The target was the addiction module toxin RelE from the Microgenomates group: MEKFKVFVKKSAVKSLRKFPKQIQNKVQQAILKHLTTRPHIADGKHIKKLTDGYRLRVGDYRIFYYIETKKVIVTAIERRTSTTY

The starting binder was a nanobody (VHH) of 125 residues: EVQLVESGGGVVQPGRSLRLSCAASGFTFSNYNMHWVRQAPGKGLEWIGNIKADGGTNYNPSLKSLVTISRDDSTNTLYLQMNSLRAEDTAIYYCARGLRFIPDIIYEDDDPDYWGKGTLVTVSS

Folding the sequences together gives this model.
């Protein structure tokens, strides 16, 4: 079983702290569930391969990361923006 | 309801040692990183250090030789041991709760979200 260390960059931590507590817990559990075991497996539902990394979907939220050997680097966590018009 | 209650403050002579306690309730204390922060009269907040749920500690480099942070998960208590106290260590000392600890997830920064009321330490001859 592959095991990855997940490093959450300062900007992503700052974003995480701004979310409601329930969302913080949900995001942290999703990171544990998906990014410590199979961060590179893009299933089209949870994890999507991007040009310069990956995106993990958690409800209305997106976790952006890239992979270095046995490390996952989370660079941003964002709430899905709605289209305004 | 999350509560953090500091105790052990008071007046102490320079050069002496003091141990502060922080009683935690309303959350699963053993799952959280915990912090000590202080505020001297007329000054801003100064981070002292933290202790992770797994026992790992980090300290403010300017205070590292003077302080030790420990925790007792069986009593939900956080401790701050301070040695060789100086007049400049006079401050209100706060216990604060950090992020939930999850194995294999490392946060570059861990700002506290709940703070105690603080306990006053006065270092005076």
């Amino acid at each position: 079983m592959e095991k990855f260390k997940v490093f959450v960059k300062k900007s992503a931590v700052k974003s995480l702290r701004k979310f409601p507590k329930q969302i913080q817990n949900k995001v942290q559990q999703a990171i544990l569930k998906h990014l410590t075991t199979r961060p590179h497996i893009a299933d089209g539902k949870h994890i999507k391969k991007l040009t310069d990394g990956y995106r993990l979907r958690v409800g209305d939220y997106r976790i952006f990361y890239y992979i270095e050997t046995k490390k996952v680097i989370v660079t941003a966590i964002e709430r899905r923006t709605s289209t305004t018009y | 309801e999350v509560q953090l209650v500091e105790s052990g403050g008071g007046v102490v002579q320079p050069g002496r040692s003091l141990r502060l306690s922080c009683a935690a309730s309303g959350f699963t204390f053993s799952n959280y990183n915990m912090h000590w922060v202080r505020q001297a009269p007329g000054k801003g907040l100064e981070w002292i250090g933290n202790i992770k749920a797994d026992g790992g500690t980090n300290y403010n480099p300017s205070l590292k030789s003077l302080v030790t942070i420990s925790r007792d998960d069986s009593t939900n208590t956080l401790y701050l041991q301070m040695n060789s106290l100086r007049a400049e260590d006079t401050a209100i000392y706060y216990c604060a709760r950090g992020l939930r600890f999850i194995p294999d997830i490392i946060y570059e920064d861990d700002d506290p979200d709940y703070w105690g009321k603080g306990t006053l330490v006065t270092v005076s001859s």

The target site combined a strand, Lys5 to Val8, and its flanking loops with a helical surface carrying basic Lys10, Arg17 and Lys21, polar Gln28, and hydrophobic Val13, Ile31 and Leu32. The nanobody met it with CDR3, pairing residues 104 to 108 with the strand. Numbering here is sequential along each chain and follows no antibody scheme.

All structures and effects on binding were computed by a model, not measured. Each trial modified the best design so far, called the reference, and was compared with it.

## Trial 1: L99F/I102G/I106V/E108P

The L99F/I102G/I106V/E108P change was predicted to hurt binding and was discarded. The variant could not be placed reliably on the target. In the reference, binder Ile106 and Glu108 made backbone hydrogen bonds with the target strand, and Ile102 lay against target Gln28 and Leu32. Proline lacks an amide hydrogen and glycine a side chain, so both kinds of contact may have suffered, although no mutation was isolated.

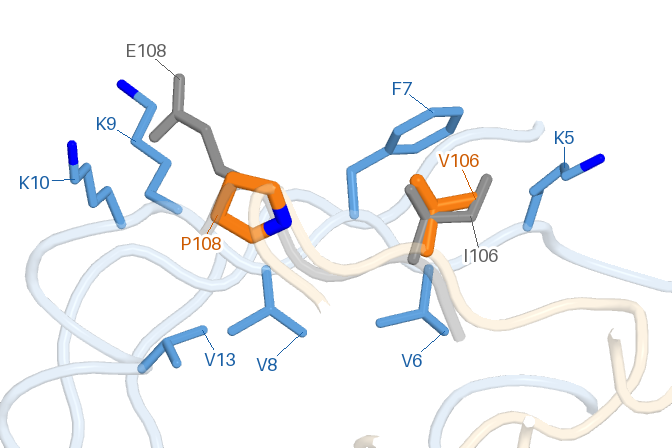
E108P and I106V beside target Val6 to Lys10, with old side chains gray, new ones orange and target residues blue. Each close-up shows one of several predicted models, with close polar atoms joined by dashes; a bond that most other predictions lack is treated as absent in the text.

## Trial 2: I105V

With I105V installed, the nanobody was predicted to be a superior binder and became the reference. Isoleucine had rested against target Ile31 and Leu32, whereas valine touched Val6 and Ile31. The backbone of binder Gly98 also gained a hydrogen bond to target Arg17. Valine kept the beta branching that suits a strand, and its smaller size may have fitted better between the target's strand and helix.

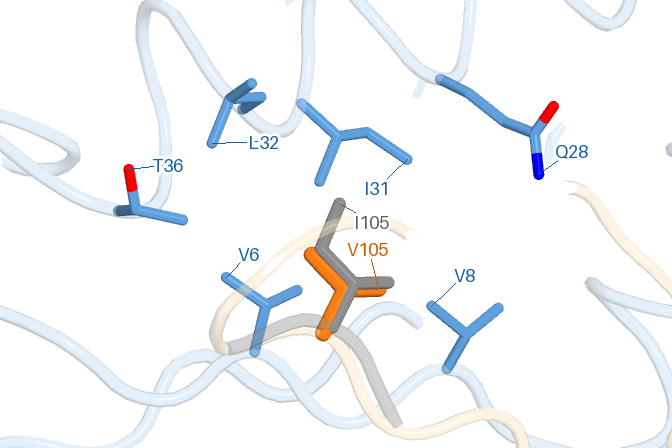
I105V among target Val6, Ile31 and Leu32.

## Trial 3: G98E/L99S/R100G

The G98E/L99S/R100G variant's modelled binding fell far below that of the reference, which stayed. No dependable complex emerged. Previously, the backbones of binder Gly98 and Arg100 had hydrogen bonded to target Arg17 and Gln28, respectively, while Leu99 leaned on Arg17. Removing the leucine and relocating a glycine plausibly disturbed both packing and loop shape.

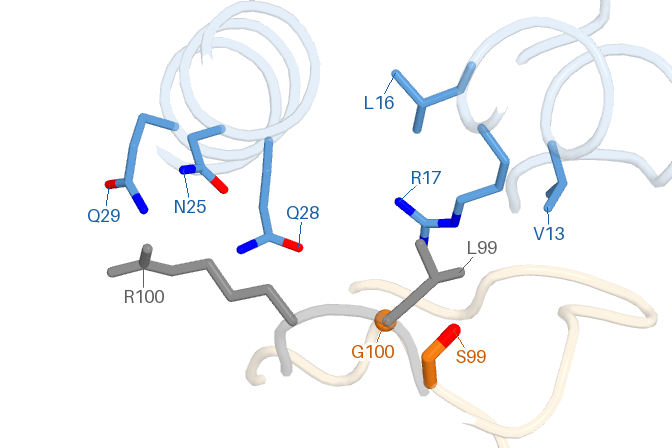
L99S and R100G near target Leu16, Arg17 and Gln28.

## Trial 4: R100L/P103A

The R100L/P103A change seemed, in the model, to hurt, and was dropped. Binder Leu100 kept the backbone hydrogen bond to target Gln28. Pro103 had grazed target Leu32 and Thr36, and alanine grazed only Thr36. These small differences explained little, though losing proline's rigidity may have mattered.

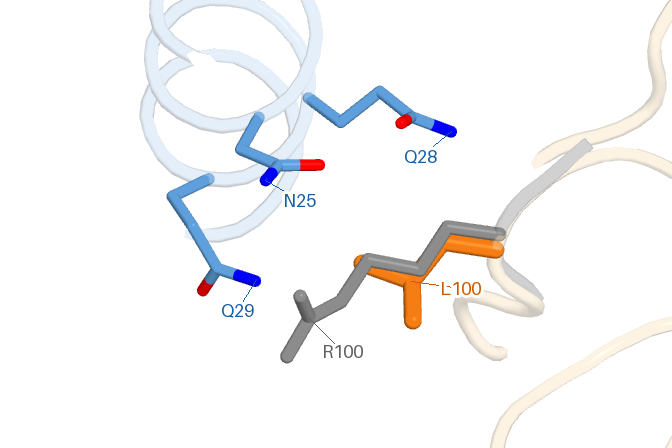
R100L beside target Asn25, Gln28 and Gln29.

## Trial 5: D104N/I106Y

With D104N/I106Y in place, the nanobody was expected to bind better, and both mutations were carried forward. Binder Asn104 gave up the aspartate's packing and salt bridges with target Lys3 and Lys5. Tyr106 lay against target Lys5 and Phe7, where isoleucine had reached only Phe7. Both positions retained their backbone pairing. An aromatic ring can cover a lysine's aliphatic stem, but the gain could not be assigned to either mutation.

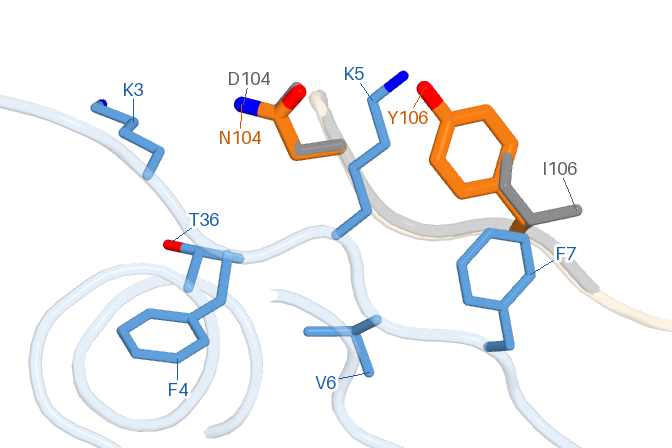
D104N and I106Y along target Lys3, Lys5 and Phe7.

## Trial 6: D113E

The D113E variant's computed binding underperformed the reference, so aspartate stayed. Glutamate preserved the salt bridges to target Arg17 and Lys21 but no longer nestled against either residue. Backbone hydrogen bonds from binder Gly98 to target Arg17 and from Arg100 to target Gln28 also vanished. In this background, the extra methylene may have nudged the loop away from the helices.

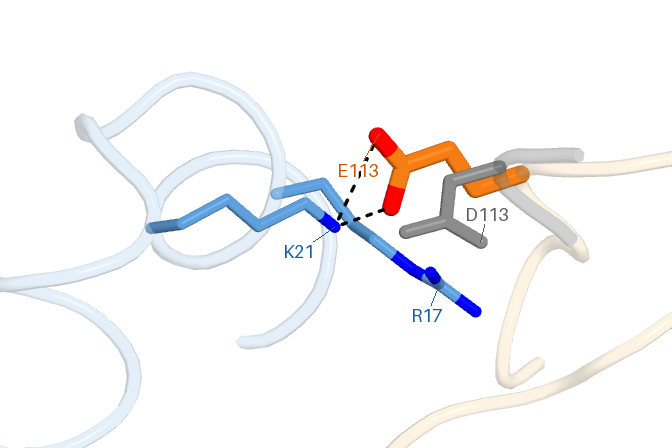
D113E facing target Arg17 and Lys21.

## Trial 7: A53G/D109K

The A53G/D109K change was predicted to help and entered the reference. Binder position 53, in CDR2, had no persistent target contact before or after. Lys109 still lay against target Lys10 but lost the salt bridge that aspartate had made there. The contacts did not explain the improvement.

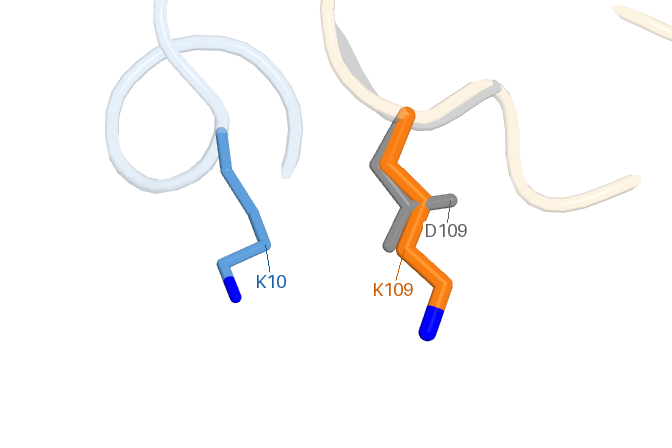
D109K next to target Lys10.

## Trial 8: F101Y/Y106E/D113E

With F101Y/Y106E/D113E installed, the binder was modelled as superior, and all three mutations were kept. Neither residue at binder position 101 engaged the target steadily. Glu106 retained the strand pairing without tyrosine's packing, and Glu113 retained both salt bridges without resting on target Arg17.

Elsewhere, binder Leu99 gained contact with target Leu16, Glu108 reached target Phe7, and Val105 shifted from target Ile31 to Val6. Added negative charge may have suited the basic site. Since D113E alone had been unfavorable, its effect was probably outweighed or altered by the new background.

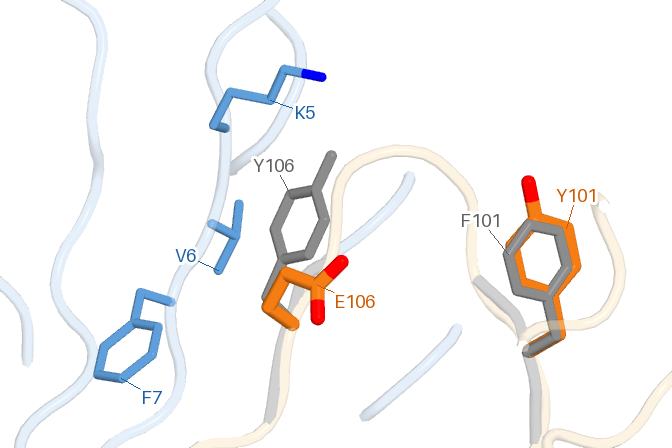
Y106E and F101Y with target Lys5, Val6 and Phe7.

## Trial 9: E106Y/D111E

The E106Y/D111E variant's predicted binding fell short of the reference, and it was set aside. Binder Tyr106 again covered target Lys5 and Phe7, while Glu111 only brushed target Arg17, losing a backbone hydrogen bond. Binder Val105 moved back from target Val6 to Ile31, and Glu108 exchanged contact with target Phe7 for a salt bridge to Lys9. This mix of gains and losses offered no clear cause.

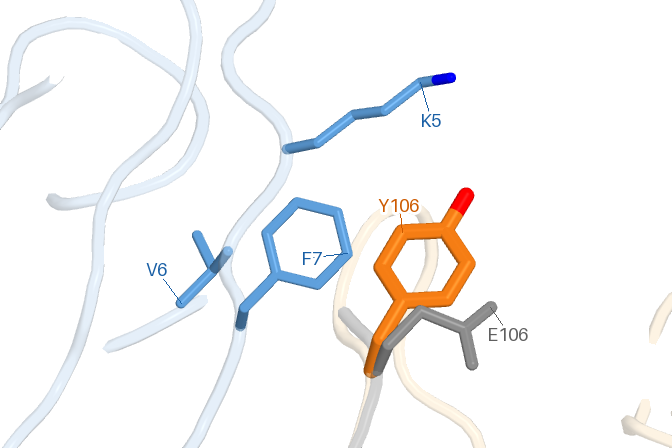
E106Y beside target Lys5, Val6 and Phe7.

## Trial 10: D111E

The D111E change alone seemed to do little to computed binding, and the reference stood. The backbone hydrogen bond to target Arg17 again gave way to a glancing contact, suggesting that it was dispensable. The previous loss therefore probably came from Tyr106 in that background, or from the combination.

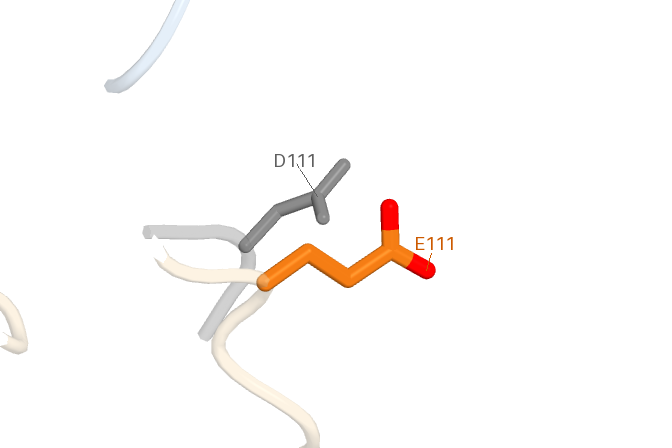
D111E, with no target residue near enough to draw.

## Trial 11: N104E/E106P

With N104E/E106P installed, the nanobody was predicted to be a far inferior binder and was rejected. Its placement on the target was uncertain. Binder Asn104 had hydrogen bonded to target Lys5 and Val6, and the Glu106 backbone had paired with target Val6 and Val8. Proline cannot donate a backbone hydrogen bond, so broken pairing was the likely cause, although N104E may have contributed.

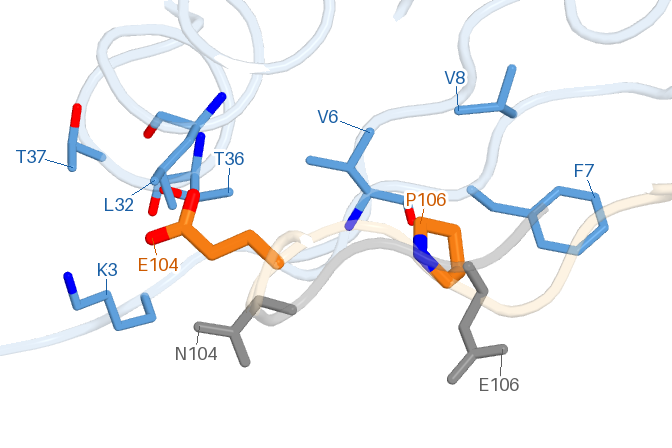
N104E and E106P laid onto the earlier design's pose, near target Lys3, Val6, Phe7 and Val8.

## Trial 12: N31S

The N31S variant's modelled binding roughly paralleled the reference, which was retained. Neither asparagine nor serine at this binder CDR1 position made lasting contact with the target, consistent with a mild exchange outside the interface.

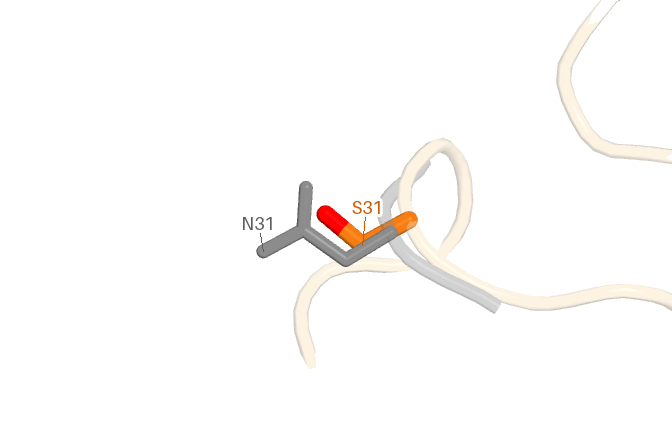
N31S, with no target residue within drawing range.

## Trial 13: N104D/K109G/D111E/E113D

The N104D/K109G/D111E/E113D change was computed to hurt and was not adopted. Binder Asp104 traded a hydrogen bond to target Lys5 for a salt bridge to Lys3. Glu111 kept its backbone bond to target Arg17, Asp113 regained packing there, and Val105 picked up target Ile31. However, binder Gly109 lost contact with target Lys10, and Leu99 with target Leu16. Lost packing or glycine's flexibility may have outweighed the gains.

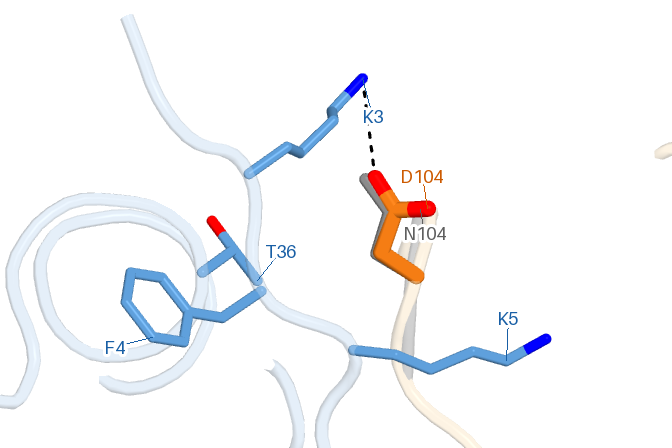
N104D near target Lys3, Lys5 and Thr36.

## Trial 14: D110K

With D110K in place, the nanobody was expected to bind far worse, and the reference held. Binder Asp110 had formed a salt bridge with target Arg17, whereas lysine found no stable partner. Binder Leu99 lost target Leu16 and Arg100 lost its bond to target Gln28, although Lys109 gained target Val13. The charge reversal probably removed an anchor for the loop.

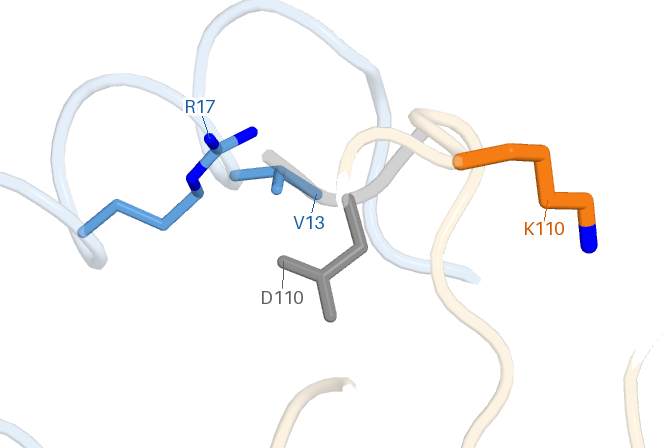
D110K near target Val13 and Arg17.

## Trial 15: D110I

The D110I variant's predicted binding greatly underperformed the reference, so Asp110 remained. Isoleucine touched target Lys10, Val13, Lys14 and Arg17 but could form no salt bridge. The same Leu99 and Arg100 contacts disappeared, as did the bridge from binder Glu113 to target Arg17. Because neutral and positive replacements both fared badly, the missing carboxylate was a likelier explanation than repulsion alone.

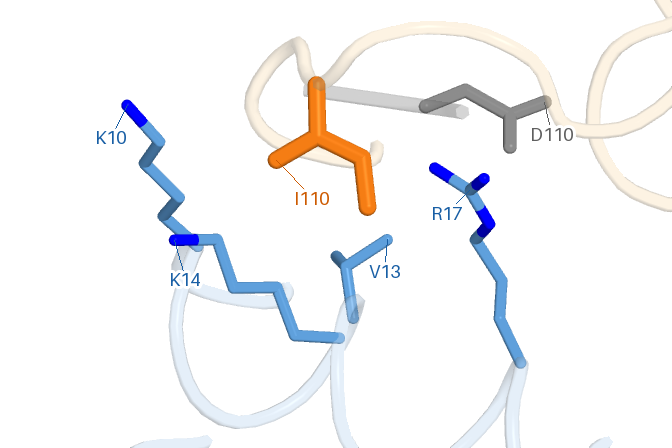
D110I among target Lys10, Val13, Lys14 and Arg17.

## Trial 16: N31S/K52L/E106Y/D111E

The N31S/K52L/E106Y/D111E change seemed to help predicted binding, and all four mutations joined the reference. Binder positions 31 and 52, in CDR1 and CDR2, remained without steady target contacts. Tyr106 covered target Lys5 and Phe7, and Glu111 lost the backbone bond to target Arg17. Binder Val105 gained target Ile31, while Glu108 lost target Phe7.

E106Y/D111E had been unfavorable and N31S neutral, which hinted at an indirect role for K52L. That mutation was never tested alone, and the contacts did not account for the reversal.

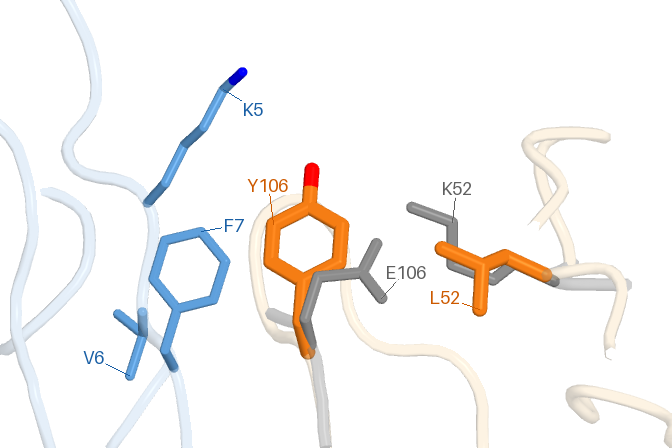
E106Y and K52L with target Lys5, Val6 and Phe7.

## Trial 17: L99F/I102L

With L99F/I102L installed, the binder was modelled as about equivalent, leaving the reference unchanged. Binder Phe99 added target Val13 and Gln28 to leucine's contacts with Leu16 and Arg17, and Leu102 sat on target Gln28 and Leu32 as isoleucine had. Binder Pro103 gained packing with target Leu32, while Glu113 settled against target Arg17 and hydrogen bonded to Gln24. The extra contacts brought no clear predicted benefit.

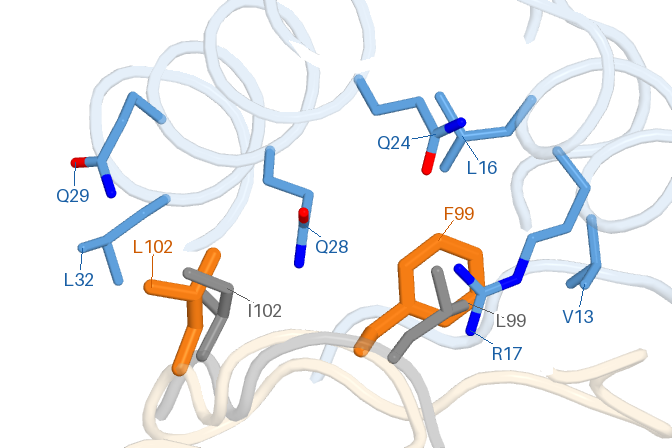
L99F and I102L against target Val13, Leu16, Arg17, Gln28 and Leu32.

## The resulting design

The best design came from trial 16 and was predicted to bind far better than the start: EVQLVESGGGVVQPGRSLRLSCAASGFTFSSYNMHWVRQAPGKGLEWIGNILGDGGTNYNPSLKSLVTISRDDSTNTLYLQMNSLRAEDTAIYYCARGLRYIPNVYYEKDEPEYWGKGTLVTVSS

It carried N31S/K52L/A53G/F101Y/D104N/I105V/I106Y/D109K/D111E/D113E, and its interface was modelled with confidence.

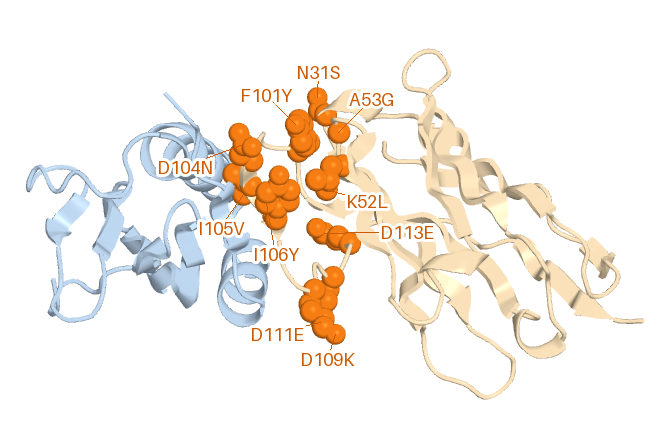
The final complex, with the target pale blue, the binder pale orange and side chains differing from the start as orange spheres.

The predictions favored a CDR3 that extended the target strand, pairing the backbones of binder residues 104, 106 and 108 with target Val6 and Val8. Asparagine served at 104, valine was preferred to isoleucine at 105, and tyrosine or glutamate suited 106 depending on background. Binder Tyr107, never varied, contacted target Val8, Val13 and Gln28, while Glu108 bridged to target Lys9.

On the helical surface, the clearest preference was for binder Asp110 opposite target Arg17, accompanied by an acidic residue at 113 near target Lys21. Sizeable hydrophobic side chains at binder positions 99 and 102 covered target Leu16 and Leu32, respectively. The predictions disfavored combinations that put proline in the paired strand or stripped those hydrophobic side chains, and, most directly, any trade of the carboxylate at 110 for positive charge or hydrophobic packing.